Designing a nanobody against an FHA domain-containing protein

The starting design is a 118-residue nanobody that sits across loops and strands of an FHA domain-containing protein from Adlercreutzia caecimuris. All structures and binding effects described here are computed, not measured.

Target sequence, possibly one domain of the protein: MVLLASAACTAESAQALEEVRAFTQAVHVGGLATPPAVPVSDGVAVDGMAAVSEKPWLGLLRMEEGRVAGSAHWVAPEGAGAYIGSLAAGDGDVSAVSADVSGCHARVWRDEAGAWRVEDLGSRNGTAVTSTASGERGAVEPGGAPCELHPGDLLHVASTTFAILEGYPG

Starting nanobody: EVQLVESGGGLVQAGGSLRLSCAASGSVSSLYLQRWYRQAPGKQRELVASIMSDGRTNYVDSVKGRFTISRDNAENTLYLQMNSLKPEDTAVYYCWDLDPDEGGSEYWGQGTQVTVSS

Predicted starting complex, target first:
């Protein structure tokens, strides 16, 4: 899909990165929900409340035309993470995606070393990450090794774009 | 549910070959995405090779041209042909199967040891 990497596509990503940076600044100064005041025990719920791990969660914030387009979807730092795909059906998975997203397209999770990872599970239309640090877009090879995600990056799942946040569900 | 059992590991001299097998039992694999992973002592588990539903394959750079992932759908068996083995290929090798139903379920084998002596 070469022509869709046009200046409009580039301008959209630059605008999205700028908007994410502004959004992230608001979160850090308490513009969004603070972590709940619950006891922490290695990320395990202590008292049957909907306890949130003290470890930050990964946020997937839908972006459209370089603008925030909804609430963040939050991926827990424990467990298998979240599948992204038009047929994803598990609790915490992401299925509200564009029509060109494969049924079982990608997965995001936190690895044992504490890094957030994304992998492409054999998609037809591809997965990519635009780095907030460099602005460079890199492919996540279908079926290949996972790539690291950092807060502020853009994750491109076919034509669906998520901004990557770190924080807590609100 | 798919149960995975690896075999074919062992001790081999550098330059040698091994073929790993992964038999699926219990249920038939969905054949959506299957992989080999390996874990060397003191290292994180890493992807080695993948085979996708449409037959596309992917390999980590260090094994390209030496390893071949394949499967026999009639026998419900995944293979890894490992040629030109090097001491750095020494690891426990695991097969892995992803069932895309109900949001995705992954299944792991228990592993088979491959040791490559110099």
């Amino acid at each position: 899909m070469v022509l869709l990497a046009s200046a409009a596509c580039t301008a959209e990503s630059a605008q999205a990165l700028e908007e994410v940076r502004a959004f992230t600044q608001a979160v850090h100064v308490g513009g969004l929900a603070t972590p709940p005041a619950v006891p922490v025990s290695d990320g395990v719920a202590v008292d049957g409340m909907a306890a949130v791990s003290e470890k930050p969660w990964l946020g997937l914030l839908r972006m459209e035309e370089g603008r925030v387009a909804g609430s963040a979807h939050w991926v827990a730092p424990e467990g298998a993470g979240a599948y992204i795909g038009s047929l994803a059906a598990g609790d915490g998975d992401v299925s509200a995606v564009s029509a060109d997203v494969s049924g079982c397209h990608a997965r995001v999770w936190r690895d044992e070393a504490g890094a957030w990872r994304v992998e492409d599970l054999g998609s037809r239309n591809g997965t990519a990450v635009t780095s907030t640090a460099s602005g460079e877009r890199g492919a996540v090879e279908p079926g290949g090794a996972p790539c690291e995600l950092h807060p502020g990056d853009l994750l491109h799942v076919a034509s669906t774009t998520f901004a990557i946040l770190e924080g807590y569900p609100g | 549910e798919v149960q995975l059992v690896e075999s074919g590991g062992g001790l081999v001299q550098a330059g040698g070959s091994l073929r790993l097998s992964c038999a699926a039992s219990g249920s038939v694999s969905s054949l959506y995405l299957q992989r080999w992973y390996r874990q060397a002592p003191g290292k994180q588990r890493e992807l080695v090779a993948s085979i996708m539903s449409d037959g596309r394959t992917n390999y980590v750079d260090s094994v390209k041209g030496r390893f071949t992932i394949s499967r026999d759908n009639a026998e419900n068996t995944l293979y890894l042909q490992m040629n030109s083995l090097k001491p750095e290929d020494t690891a426990v090798y695991y097969c892995w199967d992803l069932d895309p139903d109900e949001g995705g379920s992954e299944y792991w084998g228990q592993g088979t040891q491959v040791t490559v002596s110099s």

Numbering is sequential along each chain, with no antibody scheme. In the binder's CDR1 loop, Tyr32 rests against target Cys104 and hydrogen-bonds to its backbone, Leu33 meets target Leu121, and Arg35 forms a salt bridge with target Glu119. Framework Leu47 and CDR2 residues Ser50, Met52, Arg56 and Asn58 cover the target loops around Gly122 and Gly143. In CDR3, Leu98 lies against target Tyr83 and Leu121, Pro100 meets target Cys104, and Glu106 pairs with target Arg107. Each trial changes the incumbent, the best binder so far.

1. Do p.Ser50Arg and p.Gly103Asn together strengthen or weaken the complex? Result: they are predicted to weaken it greatly. Binder Ser50 hydrogen-bonds to the backbone of target Gly143, while binder Gly103, in CDR3, skims the target loop around Ala88. The variant cannot be placed reliably. Arginine may be too large for serine's position, but either change could be responsible.

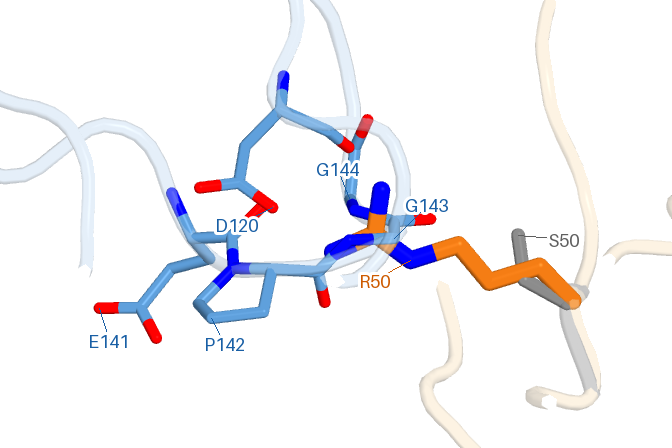
p.Ser50Arg overlaid on the earlier pose near target Pro142, Gly143 and Gly144, with the old side chain gray, the new one orange and target residues blue. Each close-up shows one of several predicted models, with close polar atoms joined by dashes; a bond that most other predictions lack is treated as absent in the text.

2. What is the binding consequence of p.Arg56Asn? Result: predicted binding is essentially unaltered, and the incumbent stays. Binder Arg56 hydrogen-bonds to the target backbone at Gly122 and Ser123, whereas the shorter asparagine finds no lasting partner. Binder Asn58 also loses its contact with target Gly143. These interactions apparently add little overall.

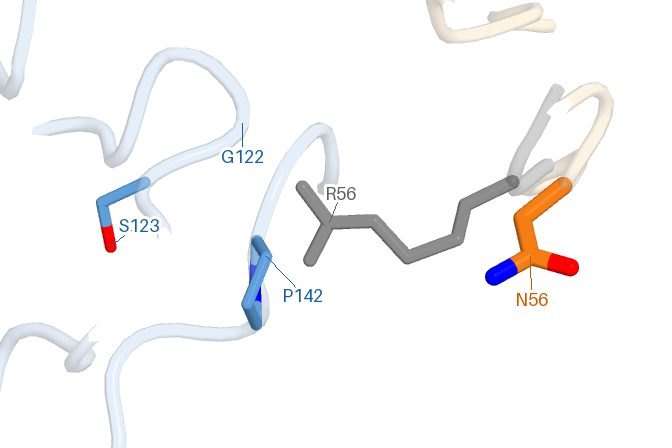
p.Arg56Asn beside target Gly122, Ser123 and Pro142.

3. Do p.Tyr32Arg and p.Gly104Trp strengthen the binder's hold? Result: no, modelled binding stays roughly level, and neither is kept. Binder Arg32 loses tyrosine's contacts with target Cys104. In CDR3, where glycine only grazes target Tyr83, tryptophan lies against target Tyr83, Ala88 and Cys104. Binder Glu106 also gains a hydrogen bond to that tyrosine. Losses and gains may cancel.

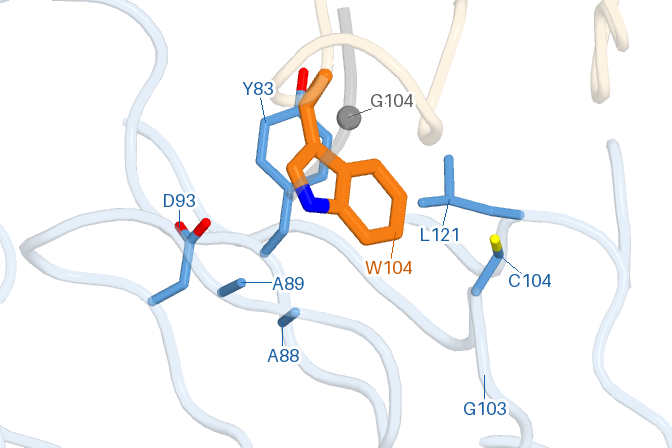
p.Gly104Trp among target Tyr83, Ala88 and Cys104.

4. Is p.Ser105Asp a gain-of-affinity change? Result: no, predicted affinity falls sharply. Binder Ser105, in CDR3, has no persistent target contact, yet the variant has no dependable binding position. The contacts do not explain this, though the added negative charge might disturb an already acidic loop.

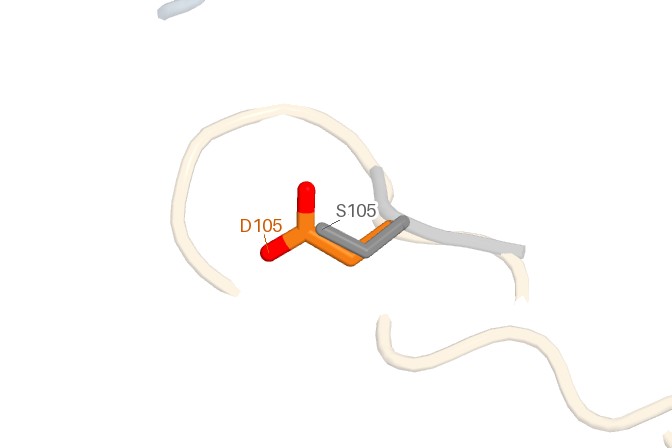
p.Ser105Asp, with no target residue near enough to draw.

5. Would the nanobody bind better or worse after p.Leu98Val? Result: much worse, by prediction. Binder Leu98 reaches target Tyr83 and Leu121, and with valine no convincing complex emerges. Valine is also hydrophobic but is shorter and branches nearer the backbone, suggesting that reach and shape matter here.

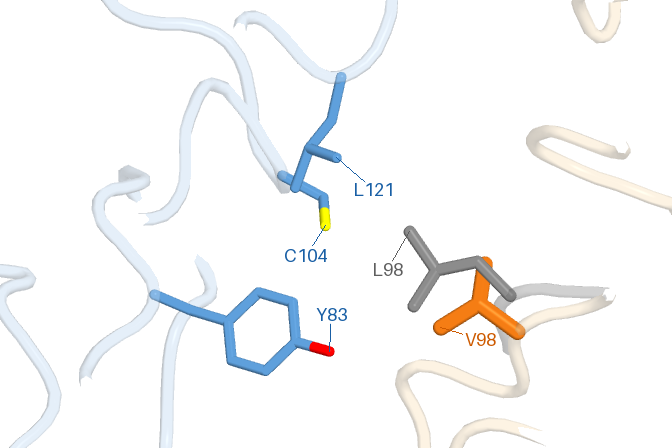
p.Leu98Val overlaid on the earlier pose, with target Tyr83, Cys104 and Leu121.

6. True or false: would the p.Asp54Thr variant outperform the incumbent? Result: false, it is expected to underperform by a wide margin. Binder Asp54, in CDR2, only brushes target Arg124, and the variant's placement is uncertain. So light a contact explains little, although aspartate may attract the arginine or support its own loop.

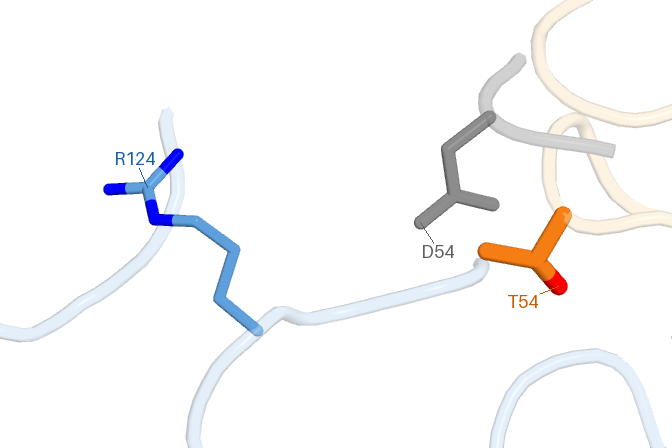
p.Asp54Thr near target Arg124.

7. Do p.Tyr32Gln and p.Asn58Tyr strengthen or weaken the complex? Result: they strengthen the modelled complex, and this variant becomes the incumbent. Binder Gln32 gives up packing against target Cys104 but hydrogen-bonds to the target backbone at both Cys104 and Leu121. Binder Tyr58 trades a hydrogen bond to target Pro142 for packing across target Glu141, Gly144 and Ala145, where small residues plausibly leave room for a ring. Binder Leu33 now touches target Gly143, and binder Arg35 bonds to the backbone of target Gly144. This trial alone cannot divide the credit.

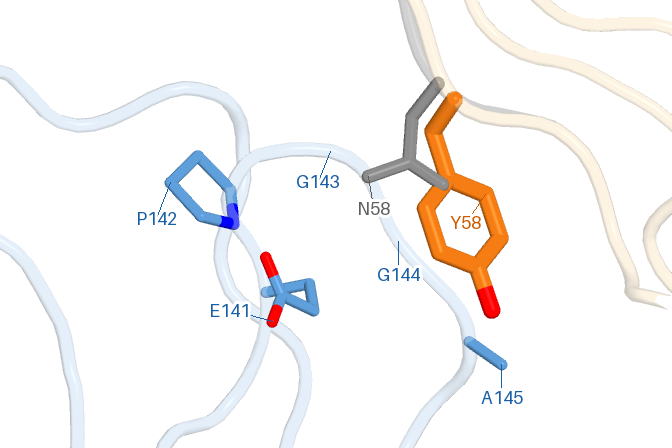
p.Asn58Tyr beside target Glu141 through Ala145.

8. What does p.Arg56Lys do to binding? Result: predicted binding is enhanced, and lysine joins the incumbent. Arginine's hydrogen bonds to target Gly122 and Ser123 disappear, and lysine makes no stable replacement. Elsewhere, binder framework Gln44 comes against target Glu112. A small shift in seating may help, but losing those bonds is no explanation by itself, since asparagine also loses them in trial 2 without benefit.

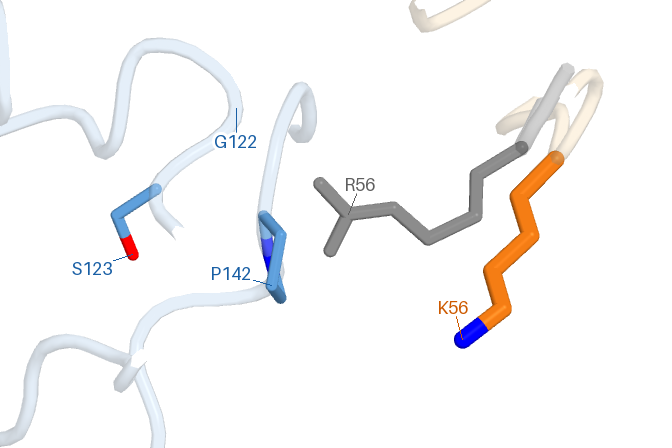
p.Arg56Lys near target Gly122, Ser123 and Pro142.

9. Do p.Leu98Met and p.Ser105Phe tighten the hold on the target? Result: no, computed binding gets much weaker. Methionine touches target Cys104 and Leu121, just as the incumbent's leucine does. Phenylalanine loses serine's faint contact with target Tyr83, while the backbone of binder Gly104 gains a hydrogen bond to that residue. These modest differences neither explain the drop nor show which change causes it.

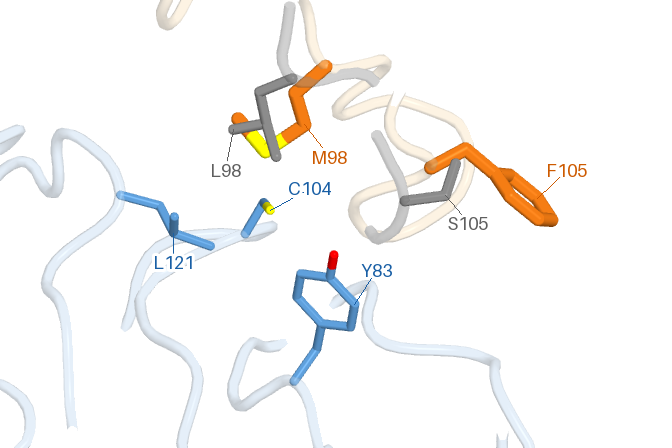
p.Leu98Met and p.Ser105Phe with target Tyr83, Cys104 and Leu121.

10. Are p.Leu33Phe and p.Leu98Asp a gain-of-affinity pair? Result: no, they greatly reduce expected affinity. Both binder leucines press against target Leu121, and the variant finds no trustworthy fit. Burying aspartate's charge against that hydrophobic side chain would probably be costly, and phenylalanine may crowd it, but the effects are not separated.

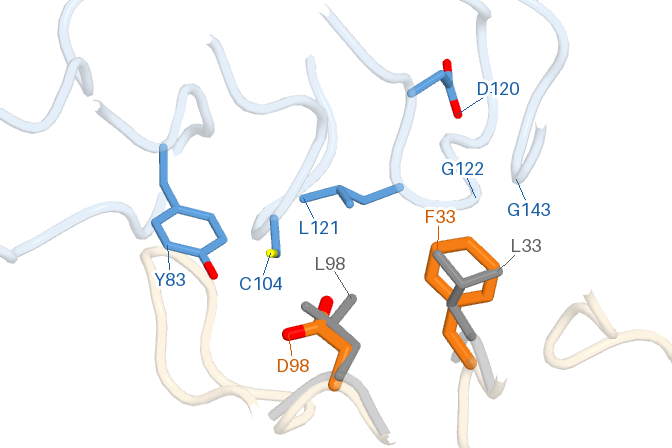
p.Leu33Phe and p.Leu98Asp overlaid on the earlier pose near target Cys104, Leu121 and Gly143.

11. Would binding be better or worse after p.Gly104Lys? Result: far worse in the prediction. Binder Gly104 grazes target Tyr83 and Cys104. Lysine reaches target Ala80 and Tyr83, hydrogen-bonds to the backbone of target Asp91 and forms a salt bridge with target Asp93. Meanwhile, target Gly143 loses contact with binder Leu33 and meets binder Tyr58. The cause of the decline is unclear, but added contacts evidently need not improve a design.

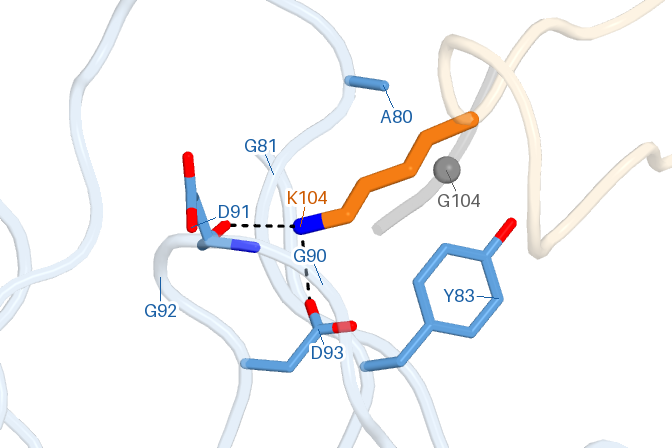
p.Gly104Lys near target Tyr83, Asp91 and Asp93, with the old binder overlaid on the new pose.

12. True or false: would p.Leu98Trp with p.Ser105Ala beat the incumbent? Result: false, predicted binding falls far short. Binder Leu98 fits against target Cys104 and Leu121, while binder Ser105 hardly reaches target Tyr83. The variant's contacts are too uncertain to read. Tryptophan may overfill leucine's space, though losing serine could also matter.

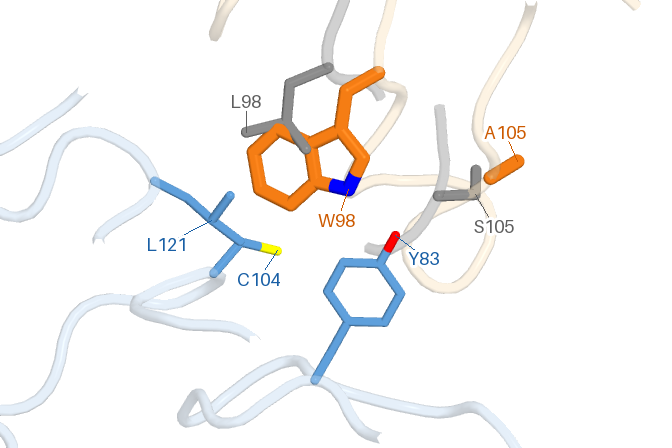
p.Leu98Trp and p.Ser105Ala with target Tyr83, Cys104 and Leu121.

13. Do p.Tyr58His and p.Gly103Tyr strengthen or weaken the complex? Result: they weaken the computed complex severely. Binder His58 still touches target Gly144 and bonds to the backbone of target Ala145, but loses target Glu141. Binder Tyr103 leans on target Ala89, giving up glycine's backbone-to-backbone hydrogen bond with target Leu87. Either loss may outweigh a new bond between binder Glu106 and target Tyr83.

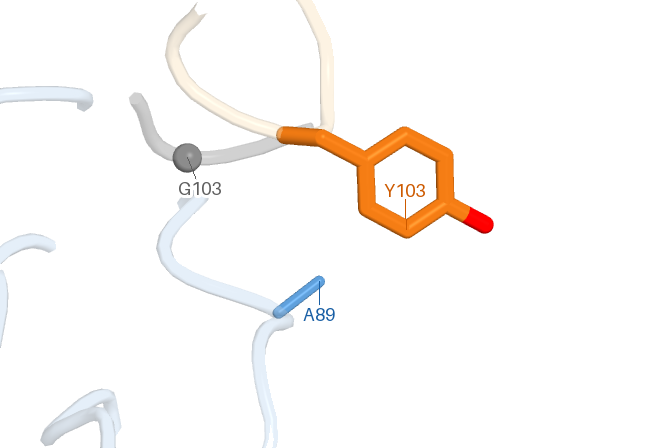
p.Gly103Tyr near target Ala89, with the old binder overlaid on the new pose.

14. What is the consequence of combining p.Leu98Tyr and p.Gly103Thr? Result: greatly reduced predicted binding. The changes replace the leucine against target Cys104 and Leu121 and the glycine bonded to target Leu87, and no reliable arrangement emerges. Tyrosine may be too bulky, or threonine may restrict a bend that glycine allows.

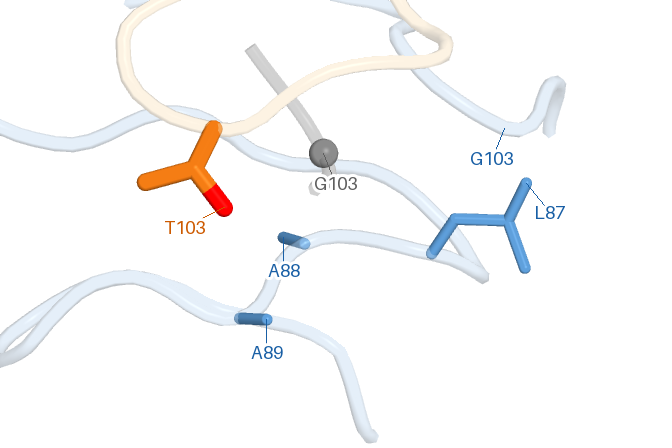
p.Gly103Thr overlaid on the earlier pose near target Leu87, Ala88 and Ala89.

15. Do p.Met52Thr and p.Tyr58Ser strengthen the binder's grip? Result: no, modelled binding becomes much weaker. Binder Met52 covers target Gly122, Pro142 and Gly143, beside the stretch covered by binder Tyr58. Both shorter replacements only skim these loops. Lost packing is the likely cause, despite a new hydrogen bond from binder Glu106 to target Tyr83, but each change's share is unknown.

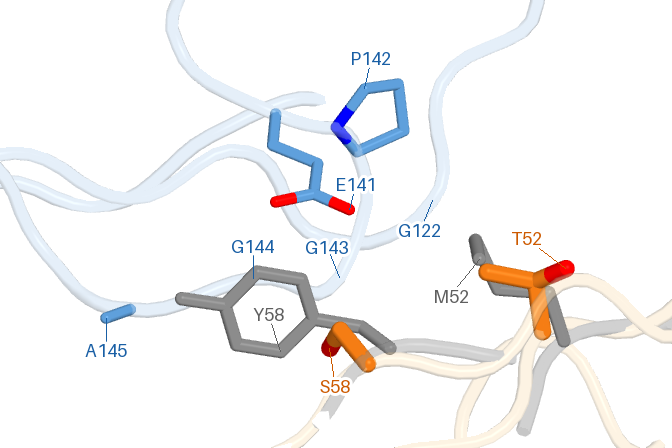
p.Met52Thr and p.Tyr58Ser beside target Gly122 and Glu141 through Ala145.

16. Is p.Tyr58Asn a gain-of-affinity change? Result: no, predicted affinity drops steeply. Restoring the binder's original asparagine recovers the hydrogen bond to the backbone of target Pro142 and keeps contact with target Gly144, but uncovers target Glu141 and Ala145. This single change isolates tyrosine's value in the incumbent and suggests that its broad packing outweighs that bond.

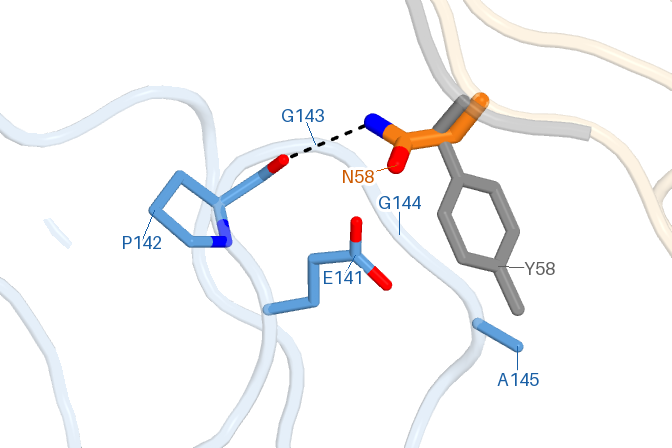
p.Tyr58Asn beside target Glu141 through Ala145.

The best design is the incumbent from trial 8, carrying p.Tyr32Gln, p.Arg56Lys and p.Asn58Tyr. It is predicted to bind far better than the start, with a confidently modelled interface.

Final sequence: EVQLVESGGGLVQAGGSLRLSCAASGSVSSLQLQRWYRQAPGKQRELVASIMSDGKTYYVDSVKGRFTISRDNAENTLYLQMNSLKPEDTAVYYCWDLDPDEGGSEYWGQGTQVTVSS

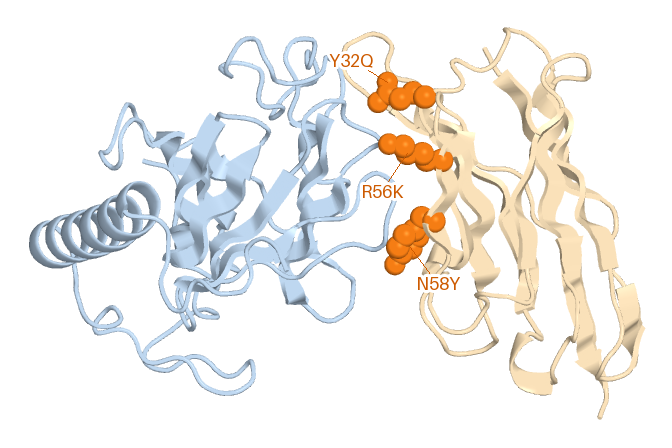
The final complex, with the target pale blue, the binder pale orange and side chains that differ from the start as orange spheres.

Against this target, the predictions favor close packing supported by hydrogen bonds to exposed backbone. The target's Glu141 to Ala145 loop suits a broad ring at binder position 58, alongside hydrophobic Leu47 and Met52 and small, polar Ser50. Around target Cys104 and Leu121, the favored binder offers hydrogen-bonding Gln32 and nonpolar Leu33, Leu98 and Pro100. Binder Arg35 and Glu106 complement the charges of target Glu119 and Arg107, although neither is varied. The backbone of binder Glu102 and Gly103 pairs with that of target Ala89 and Leu87, and lysine is favored at binder position 56 despite having no lasting contact.

In the binder, single changes argue against Thr54, Asn58, Val98, Lys104 and Asp105. Paired changes suggest, less firmly, avoiding bulk at positions 33, 50 and 103 or a shorter residue at 52. Every variant replacing Leu98 or Ser105 fares much worse, so the predictions favor keeping both, even though the serine scarcely meets the target.